The starting design is a 94-residue helical minibinder modelled against a siderophore-interacting protein from Clostridium. All structures and binding effects described here are computed predictions, not experimental findings.

Target sequence: MDKELFRKTEGALYNYKTLIAEVENLKIAIAEEKKEYKGCSAITYEEKTAPTNKFNSTVENEVMTKDKQLSRLNEELEIKQLSIQRIENALEPLVDREKEIVELKYFKKLKTWEMVGERVNLSGDYCRNLGKDIIERVSKILFIEKCI

Starting binder: DWMDELDDFDKLAGRENDKPGEYEIRGRKVIAYSKELFEKSPEFKELYKKIADIAFDIDDNMVFLSDEEIEEKLKEARPLLDEYVELYEKLRNQ

This is the structural model for those sequences.
Amino acid sequence: MDKELFRKTEGALYNYKTLIAEVENLKIAIAEEKKEYKGCSAITYEEKTAPTNKFNSTVENEVMTKDKQLSRLNEELEIKQLSIQRIENALEPLVDREKEIVELKYFKKLKTWEMVGERVNLSGDYCRNLGKDIIERVSKILFIEKCI
Amino acid sequence: DWMDELDDFDKLAGRENDKPGEYEIRGRKVIAYSKELFEKSPEFKELYKKIADIAFDIDDNMVFLSDEEIEEKLKEARPLLDEYVELYEKLRNQ
Repeated sequence: MDKELFRKTEGALYNYKTLIAEVENLKIAIAEEKKEYKGCSAITYEEKTAPTNKFNSTVENEVMTKDKQLSRLNEELEIKQLSIQRIENALEPLVDREKEIVELKYFKKLKTWEMVGERVNLSGDYCRNLGKDIIERVSKILFIEKCI
Repeated sequence: DWMDELDDFDKLAGRENDKPGEYEIRGRKVIAYSKELFEKSPEFKELYKKIADIAFDIDDNMVFLSDEEIEEKLKEARPLLDEYVELYEKLRNQ
């Protein structure tokens, strides 16, 4: 097992719940940005009484800045959604006992393998060794492009 | 490679190795667990415990530790293994 691949796999599983939360907040940020974008258009109507091009040029720059921000937010959302899907795909082949061990150690973040063992009625040593095997198997799917 | 070294220490420290038996750790023969020797020598038991604590600390916290931090912890375990091997040699010859 490649040491770097092992560590990347552990990190991805450990960060899974954070990725889900980030995706949900990105969706909210995108929705709020779209609402401000429409509000910016309403401001443009209110300022039609201004006699100078200076004010219109400022509004146009703000709209272009908002478009770039929305594009960045959507691009980030897509990247994180794909990362979540890759993790979920890699976990699919695990049996229920193994999915539970991943949940306890990496998603619920129990501090020790002994605590994981207590929850599933297995020794901490058994869970520790099974955890290494799980990470190796998950890594081969999660990072399939590095394994073929 | 620290991963191979950690695996060797985990074999020594694993509670699932309740049966007496010799292991080769970094080119040295040791015993992973012996109730008889632990009762005979509290010092031998304490060395086992110290080594196990280091290995398990790494395993429990691996996602938070850099490669350098793991290597530093394993560096601390090596002299304990030296003492453990030396004491094992004394005890098995008696």

In the binder's first helix, Trp2 and Met3 rest against a patch formed by target Lys3, Phe6 and Arg7, while Asp7 and Asp10 pair with target Lys132. Its third helix sets Asp59 and Asp60 beside target Trp113, and Val63 and Phe64 against target Tyr14. Each step alters the reference, meaning the best binder so far.

## Step 1

Q: True or false: Met3→Leu, Phe56→Tyr and Pro79→Lys together weaken binding.

A: False, predicted binding strengthens, and this becomes the reference. Tyr56 still lies against target Arg128, and its added hydroxyl hydrogen-bonds to target Asp125. Leu3 keeps methionine's contacts and adds target Met1, while position 79 has no lasting contact. The new bond may help, but no substitution is tested alone.

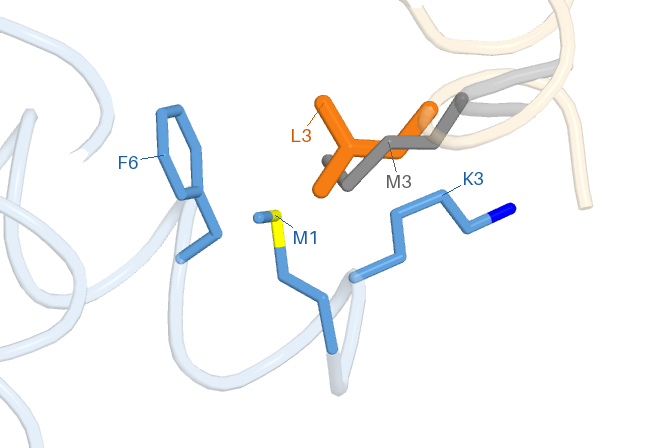
Met3→Leu beside target Met1, Lys3 and Phe6, with the old side chain gray, the new orange and the target's residues blue. The close-ups each come from a single predicted structure, whose polar contacts are dashed; the text counts only contacts that most of the models share.

## Step 2

Q: What happens to affinity with Arg15→His and Asp67→Gln?

A: Predicted affinity falls, so the reference stays. In the fourth helix, neutral Gln67 gives up salt bridges to target Lys3 and Arg7, and binder Met62 loses its backbone bond to that arginine. These losses probably outweigh loop position 15's lost brush with target Asp125.

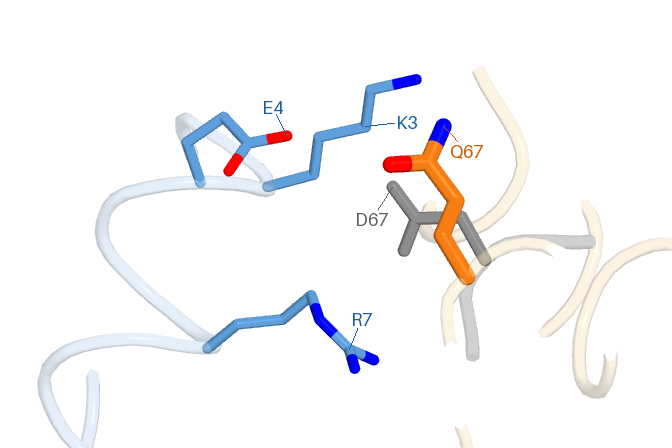
Asp67→Gln beside target Lys3, Glu4 and Arg7.

## Step 3

Q: Are Leu3→Met and Gly14→Ser likely to make the binder stickier?

A: Yes, it is predicted to be stickier, and both carry forward. Restoring Met3 drops the contact with target Met1. Ser14, like glycine, only grazes target Asp125, but binder Arg15 gains a backbone hydrogen bond to that residue, perhaps because serine steadies the loop.

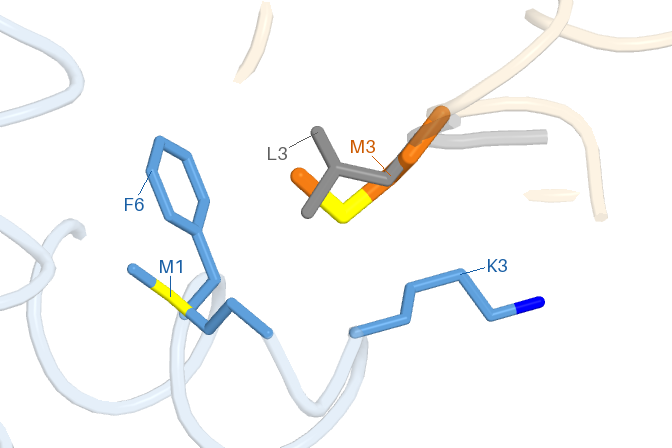
Leu3→Met beside target Met1, Lys3 and Phe6.

## Step 4

Q: True or false: Glu16→Tyr weakens binding.

A: False; modelled binding barely shifts, and the reference stands. The binder loop loses hydrogen bonds from Glu16 to target Ser123 and from Arg15 to target Asp125. The contacts do not explain why this costs so little.

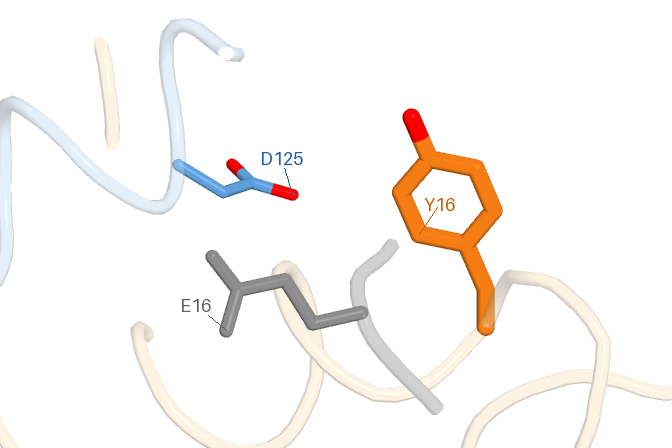
Glu16→Tyr near target Asp125, with the old binder laid onto the new pose.

## Step 5

Q: What happens to affinity with Val63→Ser and Phe64→Leu?

A: Computed affinity falls sharply, and the pair is dropped. Ser63 hydrogen-bonds to target Glu10 and touches target Arg7, but neither new residue rests on target Tyr14. Uncovering that aromatic ring plausibly costs more than the polar bonds repay.

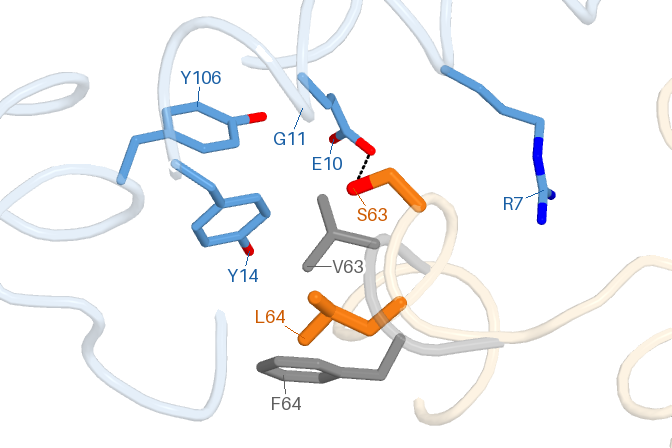
Val63→Ser and Phe64→Leu near target Arg7, Glu10 and Tyr14.

## Step 6

Q: Is Phe64→Leu alone likely to make the binder stickier?

A: Yes, predicted binding improves, and Leu64 joins the reference. With Val63 present, leucine lies against target Tyr14 as phenylalanine does, perhaps fitting more comfortably. This points to Ser63 as the liability in step 5.

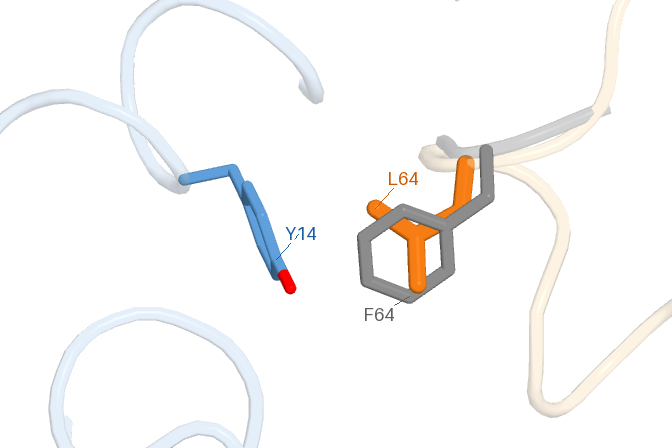
Phe64→Leu beside target Tyr14.

## Step 7

Q: True or false: Asp7→Ser, Arg15→Tyr and Asp60→Trp together weaken binding.

A: True, predicted binding is far weaker, and the variant, which cannot be placed reliably, is discarded. In the reference, Asp7 pairs with target Lys132, Arg15 bonds to target Asp125, and Asp60 bonds to target Lys105 and the backbone of target Trp113. Lost charge and added bulk could both hurt.

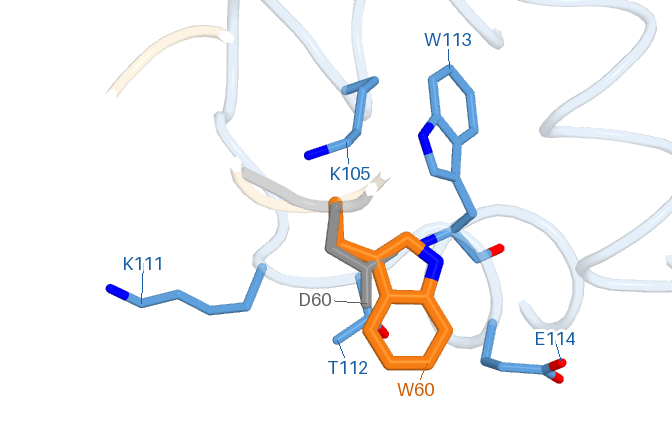
Asp60→Trp laid onto the earlier pose, near target Lys105, Thr112 and Trp113.

## Step 8

Q: What happens to affinity when Glu89→Lys is introduced?

A: Predicted affinity holds steady, and Glu89 stays. Neither side chain at this fourth-helix position keeps contact with the target, which probably explains why reversing the charge matters little.

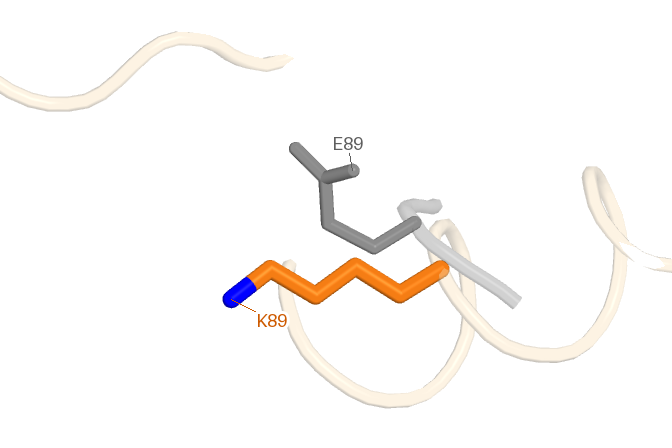
Glu89→Lys, with no target residue close enough to draw.

## Step 9

Q: Is Asp10→Glu likely to make the binder stickier?

A: No, it is expected to be far less sticky, so Asp10 remains. Glutamate keeps the charge but loses the salt bridge to target Lys132 and finds no steady partner. One extra methylene apparently spoils the geometry.

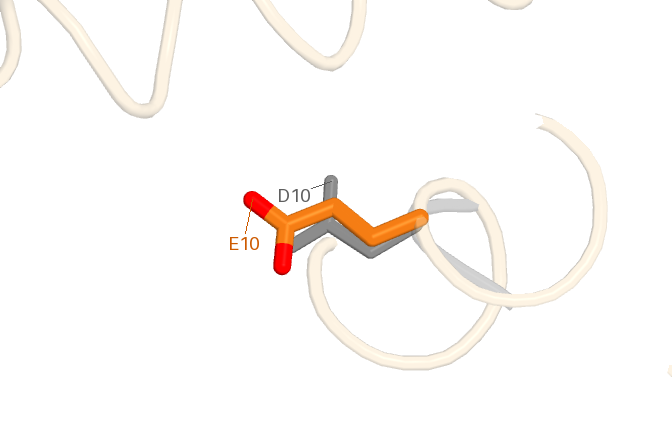
Asp10→Glu, with the old binder laid onto the new pose and no target residue in range.

## Step 10

Q: True or false: Val63→Ser, Ile70→Trp and Leu81→Phe together weaken binding.

A: False; computed binding barely moves, and none is kept. Ser63 again trades target Tyr14 for bonds to target Glu10, though binder Leu64 keeps its contact. Position 70 still skims target Arg7, and position 81 stays off the interface. New hydrogen bonds from binder Trp2 and Ser14 may offset losses that include binder Asp59's salt bridge to target Arg128.

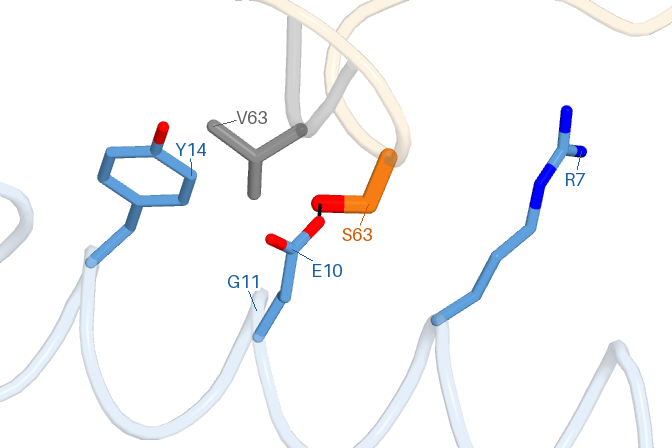
Val63→Ser near target Arg7, Glu10 and Tyr14.

## Step 11

Q: What happens to affinity with Glu16→Tyr, now that Leu64 is present?

A: Modelled affinity holds steady, leaving the reference unchanged. Tyrosine gives up glutamate's bond to target Ser123 and its contact with target Asp125, suggesting that these contribute little.

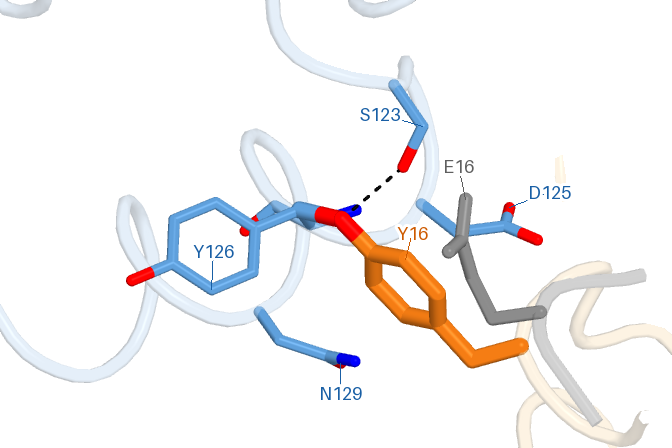
Glu16→Tyr near target Ser123, Asp125 and Tyr126.

## Step 12

Q: Are Trp2→Tyr, Asp10→Glu and Glu16→Ser likely to make the binder stickier?

A: No, predicted binding is far weaker, and all are dropped. The binder shifts, positions 2 and 16 disengage, and Met3 loses its packing. Binder Asp7 and Glu10 now pair with target Lys3 instead of Lys132. Step 9 suggests that Asp10→Glu could suffice for the decline.

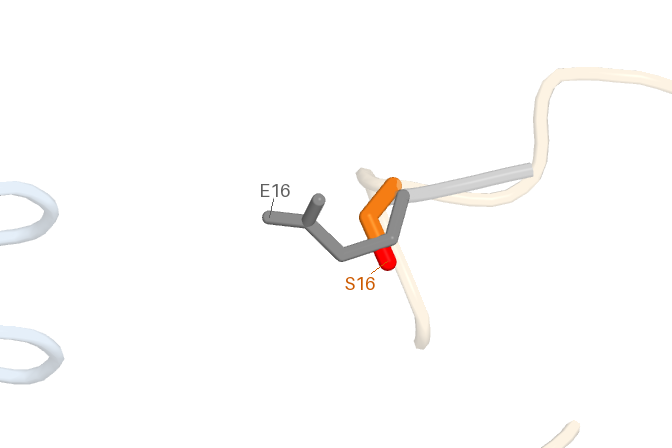
Glu16→Ser, with the old binder laid onto the new pose and no target residue in range.

## Step 13

Q: True or false: Lys49→Asp with Val63→Ser weakens binding.

A: True, modelled binding is much weaker, and the reference holds. Position 49 has no lasting contact either way. Ser63 bonds to target Glu10 and still touches target Tyr14, but binder Leu64 leaves that ring. A new salt bridge from binder Asp60 to target Arg128 apparently cannot compensate.

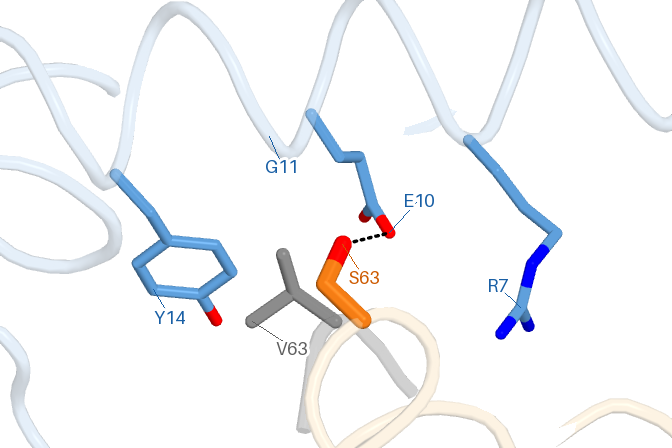
Val63→Ser beside target Glu10, Gly11 and Tyr14.

## Step 14

Q: What happens to affinity with Asp1→Ser and Ser14→Leu?

A: Computed affinity stays level, and neither is adopted. Position 1 only grazes target Lys3 before and after. Leu14 settles against target Asp125, but a nonpolar side chain probably gains little beside a carboxylate.

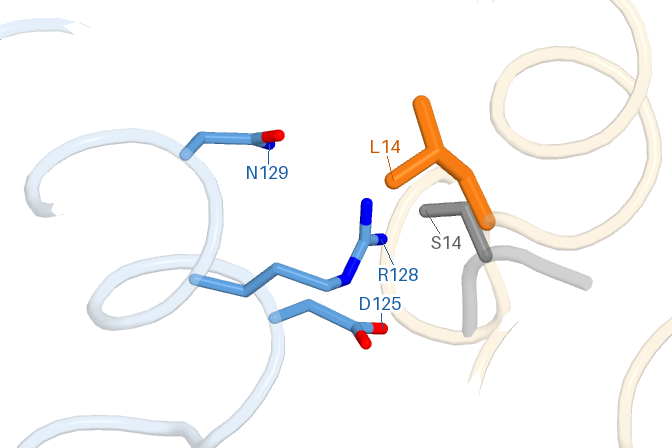
Ser14→Leu near target Asp125, Arg128 and Asn129.

## Step 15

Q: Is Glu16→Asp likely to make the binder stickier?

A: No, predicted binding is about the same, so Glu16 stays. Aspartate keeps the bond to target Ser123 and adds a backbone bond to target Asp125. It also brings the two negative charges close, which may cancel the gain.

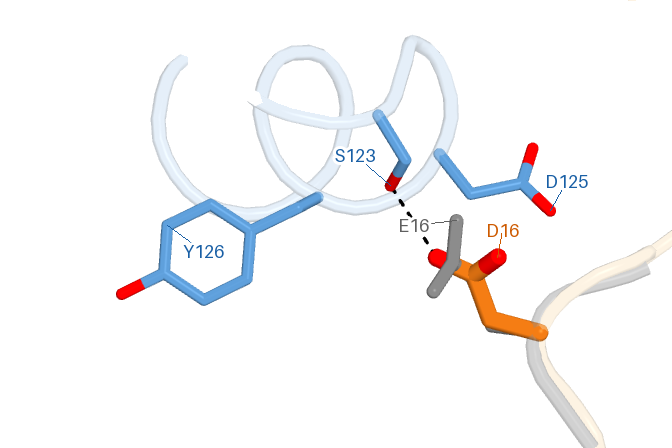
Glu16→Asp beside target Ser123, Asp125 and Tyr126.

## Step 16

Q: True or false: Trp2→His, Val63→Asn and Ser66→Trp together weaken binding.

A: True, predicted binding drops steeply, and none carries forward. Polar residues replace Trp2, which covers target Lys3 and Arg7, and Val63, which covers target Glu10 and Tyr14. Loop residue Ser66, at the edge of target Arg7, becomes bulky. Without a trustworthy pose, the cause stays uncertain.

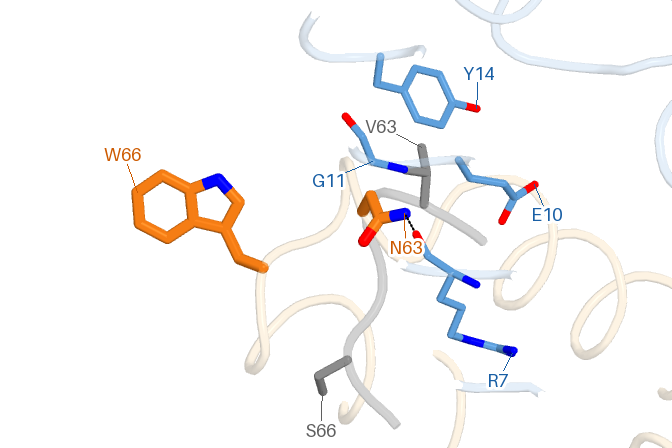
Val63→Asn and Ser66→Trp near target Arg7, Glu10 and Tyr14.

## Step 17

Q: What happens to affinity with Asp59→Leu and Met62→Lys?

A: Computed affinity plunges, no dependable pose emerges, and the reference stays. Leucine cannot replace Asp59's salt bridges to target Arg128 and Lys132. Lysine puts positive charge where Met62 meets target Phe6 and Arg7. Either could be responsible.

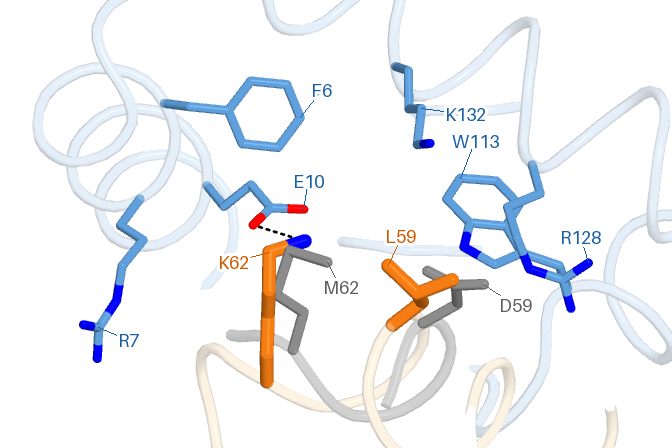
Asp59→Leu and Met62→Lys near target Phe6, Arg7, Arg128 and Lys132.

## Step 18

Q: Are Lys11→Asp and Asp60→Asn likely to make the binder stickier?

A: No, it is predicted to be far less sticky, with its placement uncertain, and both are discarded. Lys11 has no steady target partner, so suspicion falls on Asn60, which may accept the hydrogen bond from target Trp113's backbone less well than aspartate. Neither substitution is tested alone.

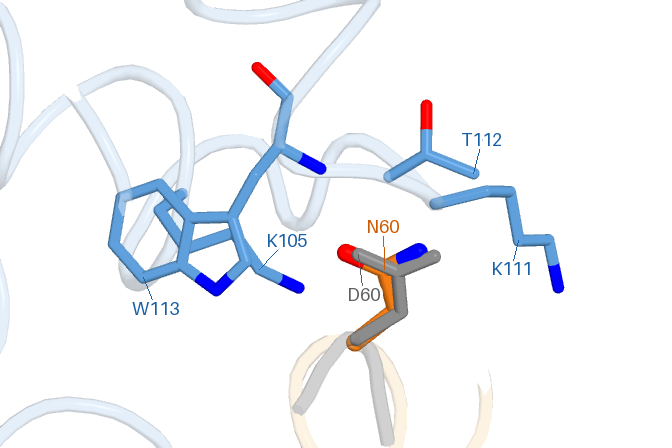
Asp60→Asn laid onto the earlier pose, near target Lys105, Thr112 and Trp113.

## What the predictions favor

The best design comes from step 6. It carries Gly14→Ser, Phe56→Tyr, Phe64→Leu and Pro79→Lys, has a confidently modelled interface, and is predicted to bind far better than the start.

Final binder: DWMDELDDFDKLASRENDKPGEYEIRGRKVIAYSKELFEKSPEFKELYKKIADIAYDIDDNMVLLSDEEIEEKLKEARKLLDEYVELYEKLRNQ

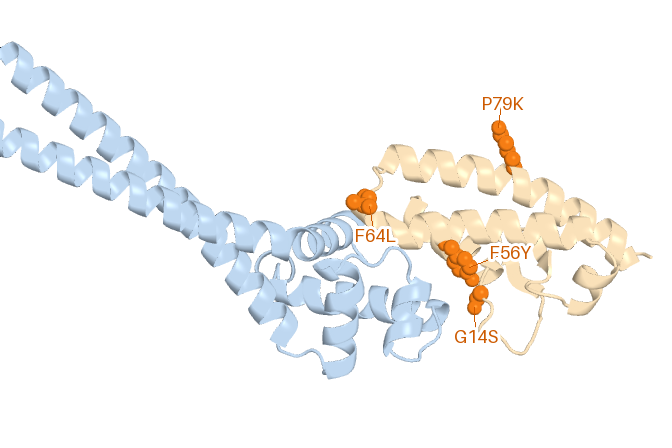
The final complex, with the target pale blue, the binder pale orange and side chains that differ from the start as orange spheres.

The predictions favor aspartates at binder positions 7, 10, 59 and 60, facing the target's basic patch around Lys105, Arg128 and Lys132, and another at 67, facing target Arg7. Length matters as well as charge at position 10; evidence for the others comes from combined substitutions.

They also favor nonpolar packing: Trp2, Met3 and Met62 around target Lys3, Phe6 and Arg7, and Val63 and Leu64 on target Tyr14. Binder Tyr56 offers a ring to target Arg128 and a hydroxyl to target Asp125, while binder positions 16 and 89 tolerate the changes tried. The models argue against lengthening Asp10, removing the anchoring aspartates or making position 63 polar, especially when Leu64 also loses its hold on target Tyr14.